Q: What surface of the target does the binder cover?

A: A largely helical face, rich in aromatic and aliphatic side chains, with adjoining loops and strands. The target is a STAS/SEC14 domain-containing protein from Mycobacteriaceae, and the binder is an 82-residue helical minibinder. All structures and binding outcomes here are computed from modelled interfaces, not measured.

Q: These are the starting sequences.

Target: MIEKLNDFADNIAAFRCHGRMTKTDYETVLMPDIEDKRKRHKKLRAYTEIAPDFSFGPDAIWAGMKFGLRHFFSWERGALVTDLAWMHHAAKFYGRLGFLIPGGFRAFPTAEANKARDWIGEPQG

Binder: DERRRREIMRRARRLYRELERAARRGDVDRLVEILEELEELVDEDDEEDIEEASEDDQRFLASIQLFMNYAGGYLRAYRRRR

Folding the sequences together gives this model.
Amino acid sequence: MIEKLNDFADNIAAFRCHGRMTKTDYETVLMPDIEDKRKRHKKLRAYTEIAPDFSFGPDAIWAGMKFGLRHFFSWERGALVTDLAWMHHAAKFYGRLGFLIPGGFRAFPTAEANKARDWIGEPQG
Amino acid sequence: DERRRREIMRRARRLYRELERAARRGDVDRLVEILEELEELVDEDDEEDIEEASEDDQRFLASIQLFMNYAGGYLRAYRRRR
Repeated sequence: MIEKLNDFADNIAAFRCHGRMTKTDYETVLMPDIEDKRKRHKKLRAYTEIAPDFSFGPDAIWAGMKFGLRHFFSWERGALVTDLAWMHHAAKFYGRLGFLIPGGFRAFPTAEANKARDWIGEPQG
Repeated sequence: DERRRREIMRRARRLYRELERAARRGDVDRLVEILEELEELVDEDDEEDIEEASEDDQRFLASIQLFMNYAGGYLRAYRRRR
């Protein structure tokens, strides 16, 4: 399940994910929001809250990979808010790619969601 | 089918390990090559072949998905400018 979050700047694609993520979640919630925002912004930031019960369905995994293949744009900054240890591990490796994502890619514990919201909204540096 | 799914997951796990190594070195040219292999893997696959992924497989696939979504556009732009 993916829910769009409000109260973020227009260049921030913001979502909350819980339970099993499906291909429909990608196609009806995530992709339309990003594609619409791309019409107004050359670069987007991503903010995603991930609940502890979250899992990818296999259909969602491939839909997400196909989405990445079809969209030729650069993310400016990315934030994951989650307590899942494997996501923090993945974010550590992708954070080392800072030269590819100039604003950075970071994971935050759920208790630090306000820090993540502040960080994802910071002016480009 | 099950045999095809196992082969897809084996290729994905190998590519994930290579991705980690290239990222640690900052080897952008290798990252572009890995992205190209991932693009081929995804283009070849039927969603039906991956319907049931183990928790470990989910972690590997999700890490690859994050790479493709967050770095893929940058790497494709880098490749075009070379």

Each candidate adds mutations to the baseline, the best binder so far. What happens with V42I in helix 2, plus L61F and A62P in helix 4?

A: The candidate is predicted to bind worse. In the baseline, binder V42 rests against target W62, M65, K66 and L69, binder L61 against target I61 and M65, and binder A62 against target F56 and W86. No reliable complex emerges for the candidate. Proline may disrupt the helix, but its effect cannot be separated from the added bulk.

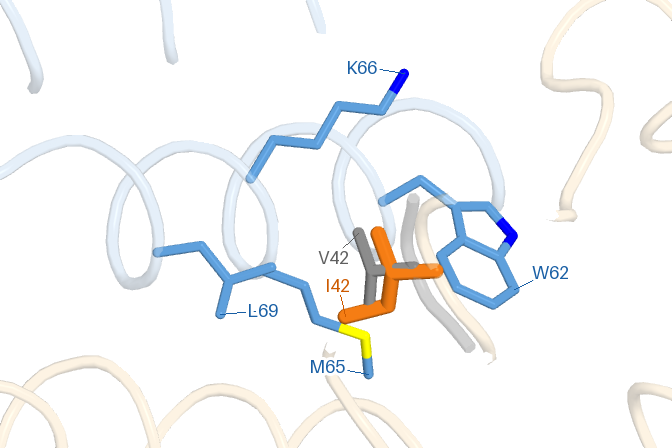
V42I beside target W62, M65, K66 and L69, with the old side chain gray, the new one orange and target residues blue. Dashes in these pictures mark polar contacts in a single prediction; the text counts only contacts that most of the models share.

Q: What about L41D, V42E and D43H, all in helix 2?

A: Predicted binding is worse, and the binder's placement is uncertain. Its L41 and D43 only graze the target, whereas V42E puts a charge against a mostly nonpolar patch, a plausible cost.

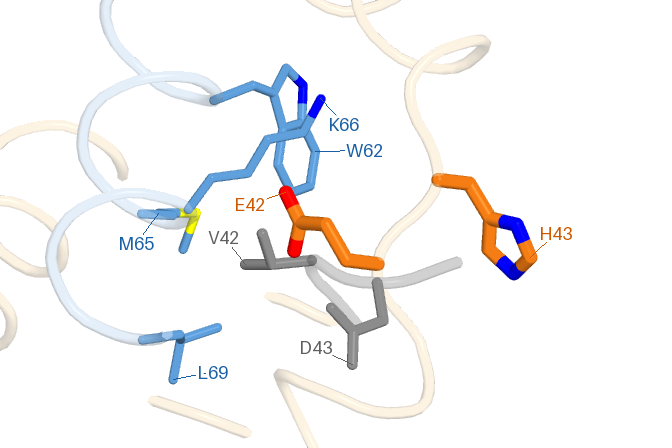
V42E and D43H near target W62, M65, K66 and L69.

Q: And R24E in helix 1, with Q65I and N69E in helix 4?

A: This set is also predicted to bind worse. Binder R24 has a backbone hydrogen bond with target R96, while binder Q65 bonds to the target backbone at A60, and binder N69 at G64 and W75. Isoleucine has no side-chain bonding group and glutamate adds charge, though the model is too uncertain to show what replaces those bonds.

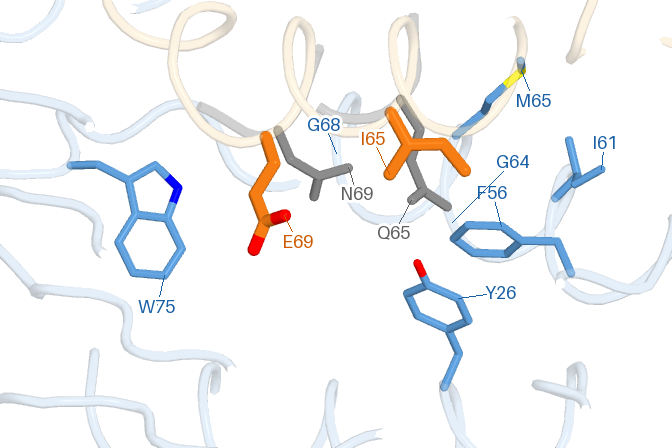
Q65I and N69E among target Y26, G64, M65 and W75.

Q: How do L31I, E47K and L61K fare?

A: Worse, by prediction, with no dependable binding geometry. Binder L31 only brushes target L97. In helix 3, E47K reverses a charge that pairs with target K23, and L61K brings charge to a greasy contact. Either could matter.

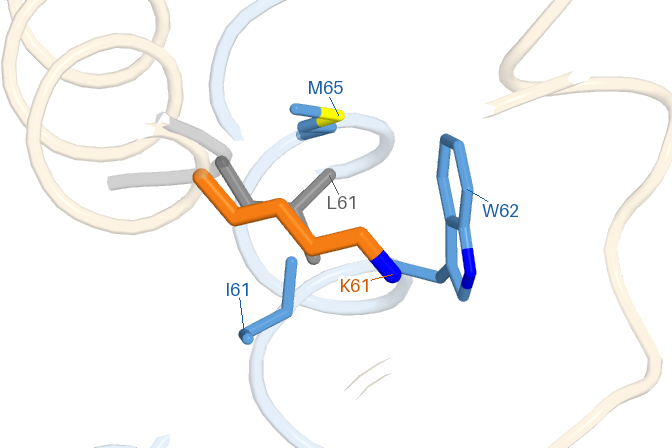
L61K beside target I61, W62 and M65.

Q: Suppose the binder takes R24D, V42K and, in a loop, A53I?

A: It is expected to bind worse, and its position is unresolved. Binder A53 has no stable contact to lose. Lysine at 42 may suit the patch around target M65 and L69 poorly, but that mutation is not isolated.

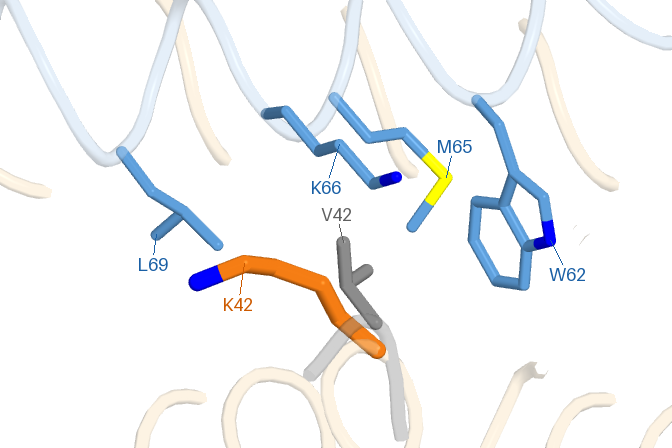
V42K facing target W62, M65, K66 and L69.

Q: What do E39Q and L61M do?

A: They are predicted to bind worse. Binder E39, in helix 2, lies against target L69, and binder L61 against target I61 and M65. Both swaps are chemically mild, and without a trustworthy complex the contacts offer no explanation.

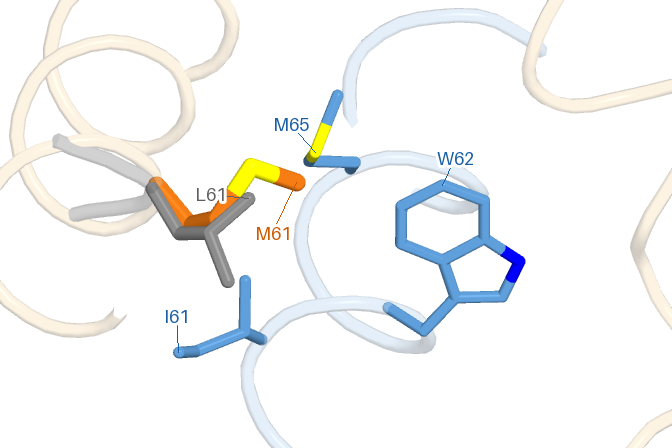
L61M near target I61, W62 and M65.

Q: And L61V, N69L and Y70W together in helix 4?

A: Predicted binding is about the same, so the baseline stays. The binder shifts. Its V61 adds target F56 and G64, its L69 trades hydrogen bonds for packing on target W75 and F105, and its W70 leaves target A46 and W75 for Y94, L97 and I101. The salt bridge to target K23 disappears. New nonpolar packing may offset the polar losses.

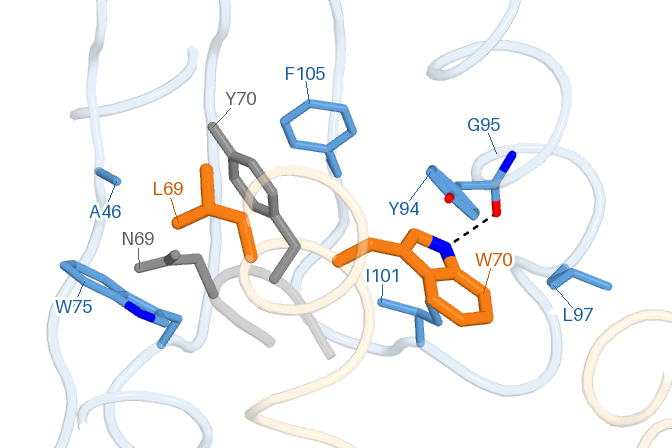
Y70W and N69L near target W75, Y94 and F105, with the old binder overlaid on the new pose.

Q: What about Y16F in helix 1, with L61Q and N69D?

A: The prediction is worse binding, with no settled placement. Binder Y16 only skims target H89 and F93. L61Q makes a nonpolar contact polar, and N69D removes a side-chain donor, which may leave a charge poorly matched to the target backbone.

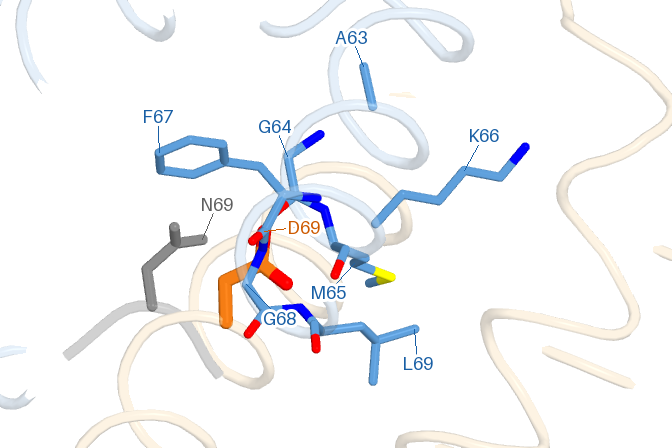
N69D near target G64, F67 and G68, with the variant overlaid on the earlier pose.

Q: How about D45V, in a loop, with Y74N in helix 4?

A: This candidate is predicted to bind far better and becomes the baseline. Binder Y74 lies across target S74, L100, I101 and P102. Asparagine keeps the S74 and L100 contacts and adds hydrogen bonds to the target backbone at W75 and L100. Binder V45 only brushes target W62, where aspartate packs. A short amide plausibly suits these target loops, though shedding the charge at 45 may also contribute.

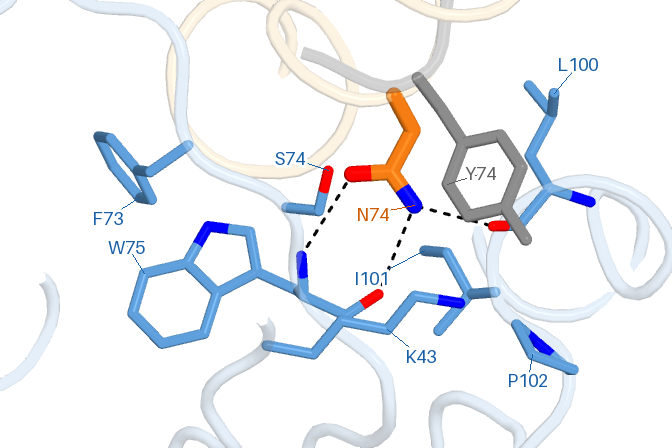
Y74N beside target S74, W75, L100 and I101.

Q: From there, what do L66R, N69R and L75Y do in helix 4?

A: Modelled binding is far worse, and no convincing complex forms. In the baseline, binder L66 nestles against target F56 and W86, binder N69 bonds to the target backbone, and binder L75 meets target L100. Long, charged arginines probably fit these sites badly.

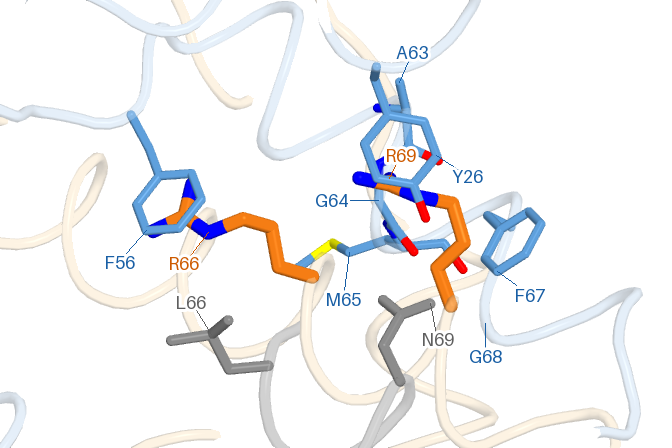
N69R and L66R near target Y26, F56 and G64, with the variant overlaid on the earlier pose.

Q: And V28M with V42Y, in helix 2?

A: The pair is predicted to bind worse. Binder residue 28 moves from target F99 to L100, while Y42 keeps valine's contacts, so the larger ring gains no partners. Binder N69 loses its bond to target G64, which may be part of the cost.

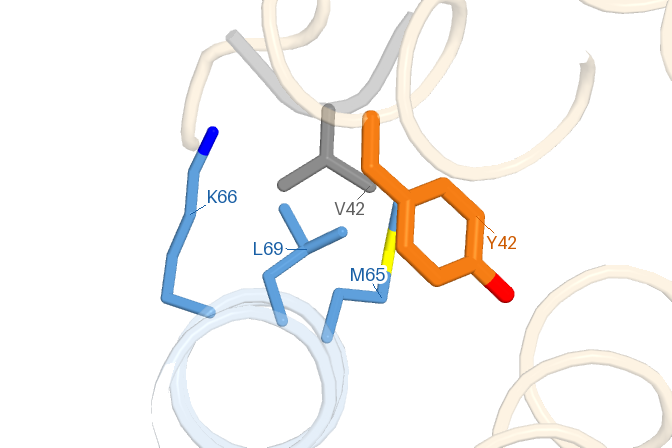
V42Y against target M65, K66 and L69.

Q: What comes of A23V in helix 1, with Q58E and Q65M in helix 4?

A: Little change in predicted binding, so the baseline holds. Binder V23 adds target R96 and L97, binder E58 settles on target I61, and the methionine at 65 reaches target Y26, F56 and I61. Binder N74 loses its bond to target L100, perhaps cancelling the extra packing.

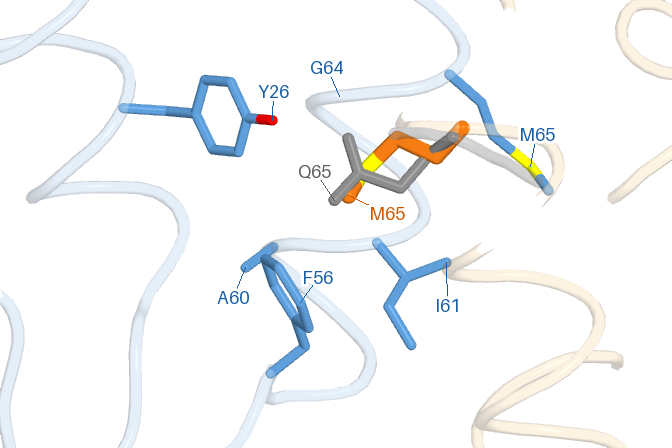
Q65M among target Y26, F56, I61, G64 and M65.

Q: What about V28L and L41F in helix 2, with A71I in helix 4?

A: They are predicted to bind better, and all carry forward into the baseline. Binder A71 hardly reaches target L97, whereas isoleucine packs against target Y94, L97 and I101. Binder L28 keeps target F99 and adds L100, and binder residue 41 makes no lasting contact either way. Fuller coverage of this hydrophobic patch is the likely reason, though no mutation is tested alone.

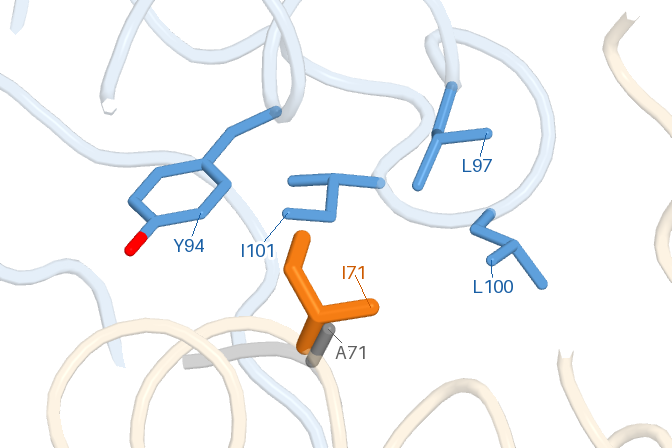
A71I beside target Y94, L97, L100 and I101.

Q: And E20D in helix 1, with L66P and I71V?

A: This candidate is predicted to bind far worse. Binder D20 swaps a hydrogen bond to target H89 for a salt bridge to R96. Binder P66 leaves target F56 and W86 for Y94, and binder V71 trades target Y94 for L100. Proline may distort helix 4 as well as giving up leucine's aromatic partners.

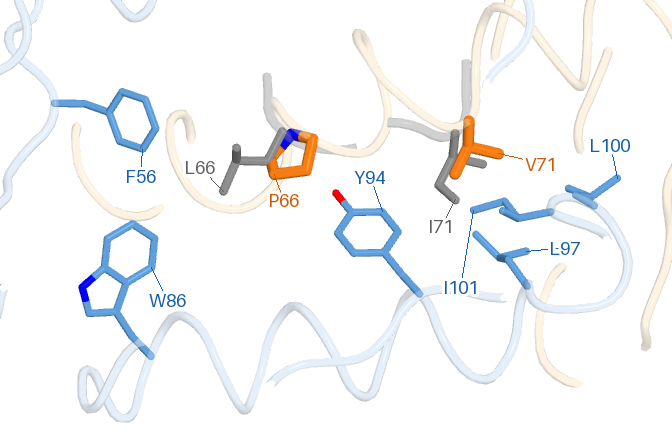
I71V and L66P near target F56, W86, Y94 and L97.

Q: How does A23V fare with Q65Y?

A: Predicted binding is worse. Binder V23 adds target Y94 and L97. The tyrosine gains target Y26, F56 and I61 but loses M65, and binder R59 comes off target W86. A rigid ring may fit less easily than glutamine or methionine.

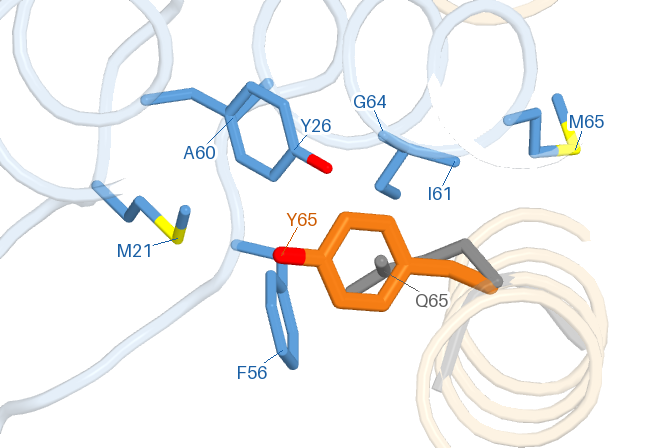
Q65Y among target Y26, F56, I61, G64 and M65.

Q: What about Q58E with M68V, in helix 4?

A: Far worse binding is predicted. Binder E58 lies closer against target P58 and I61, and binder V68 retains methionine's partners, target G68 and L69, so local contacts do not explain the drop. Q58E also appears in a neutral candidate, which casts suspicion on valine, a shorter residue less suited to helices.

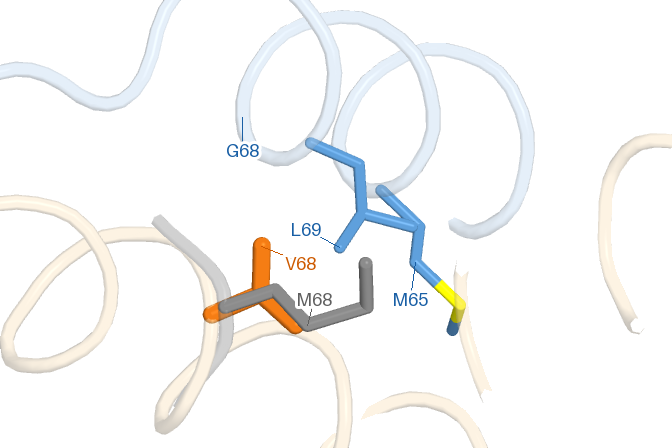
M68V near target M65, G68 and L69.

Q: And I50V in helix 3, with S63A and Q65Y?

A: The set is predicted to bind worse. Binder V50 keeps target P58, I61 and W62, and binder A63 gains a backbone hydrogen bond with target Y94. The tyrosine again reaches target Y26 and F56 while losing M65, and binder R59 again leaves target W86. The repeat suggests the ring is responsible.

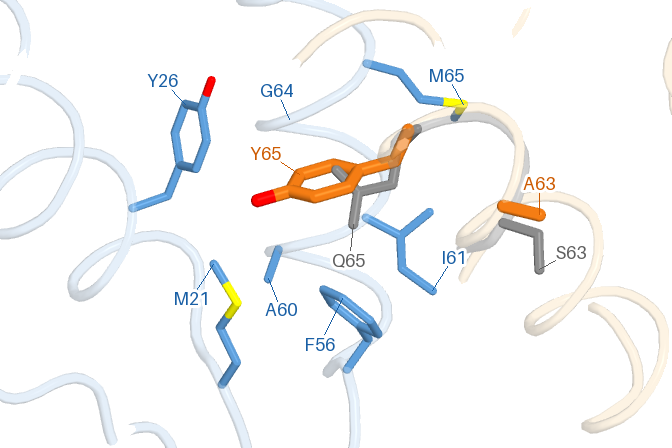
Q65Y and S63A, with target Y26, F56, G64 and M65.

Q: Which design is best overall?

A: The one carrying V28L, L41F, D45V, A71I and Y74N. It is predicted to bind far better than the start, with a confidently modelled interface.

Sequence: DERRRREIMRRARRLYRELERAARRGDLDRLVEILEELEEFVDEVDEEDIEEASEDDQRFLASIQLFMNYIGGNLRAYRRRR

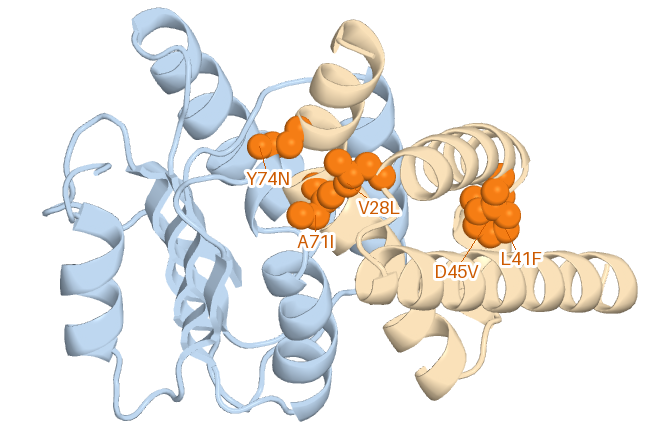
The final complex, with the target pale blue, the binder pale orange and side chains changed from the start as orange spheres.

Q: So what does this target want from a binder?

A: The predictions favor helix 4 as the main contact, mixing hydrophobic packing with short amides. Binder N69 and N74 bond to the target backbone around G64, W75 and L100, although leucine at 69 is tolerated in a shifted arrangement. Binder L66 meets target F56 and W86, binder I71 and L28 cover the patch from target Y94 to I101, and binder V42 and M68 meet target L69. Position 65 accepts glutamine or methionine.

The predictions disfavor proline in helix 4, charge at binder 42, 61, 66 or 69, tyrosine at 42 or 65, and valine at 68. These lessons all come from combined mutations, so each is an inference, and extra contacts alone do not ensure better predicted binding.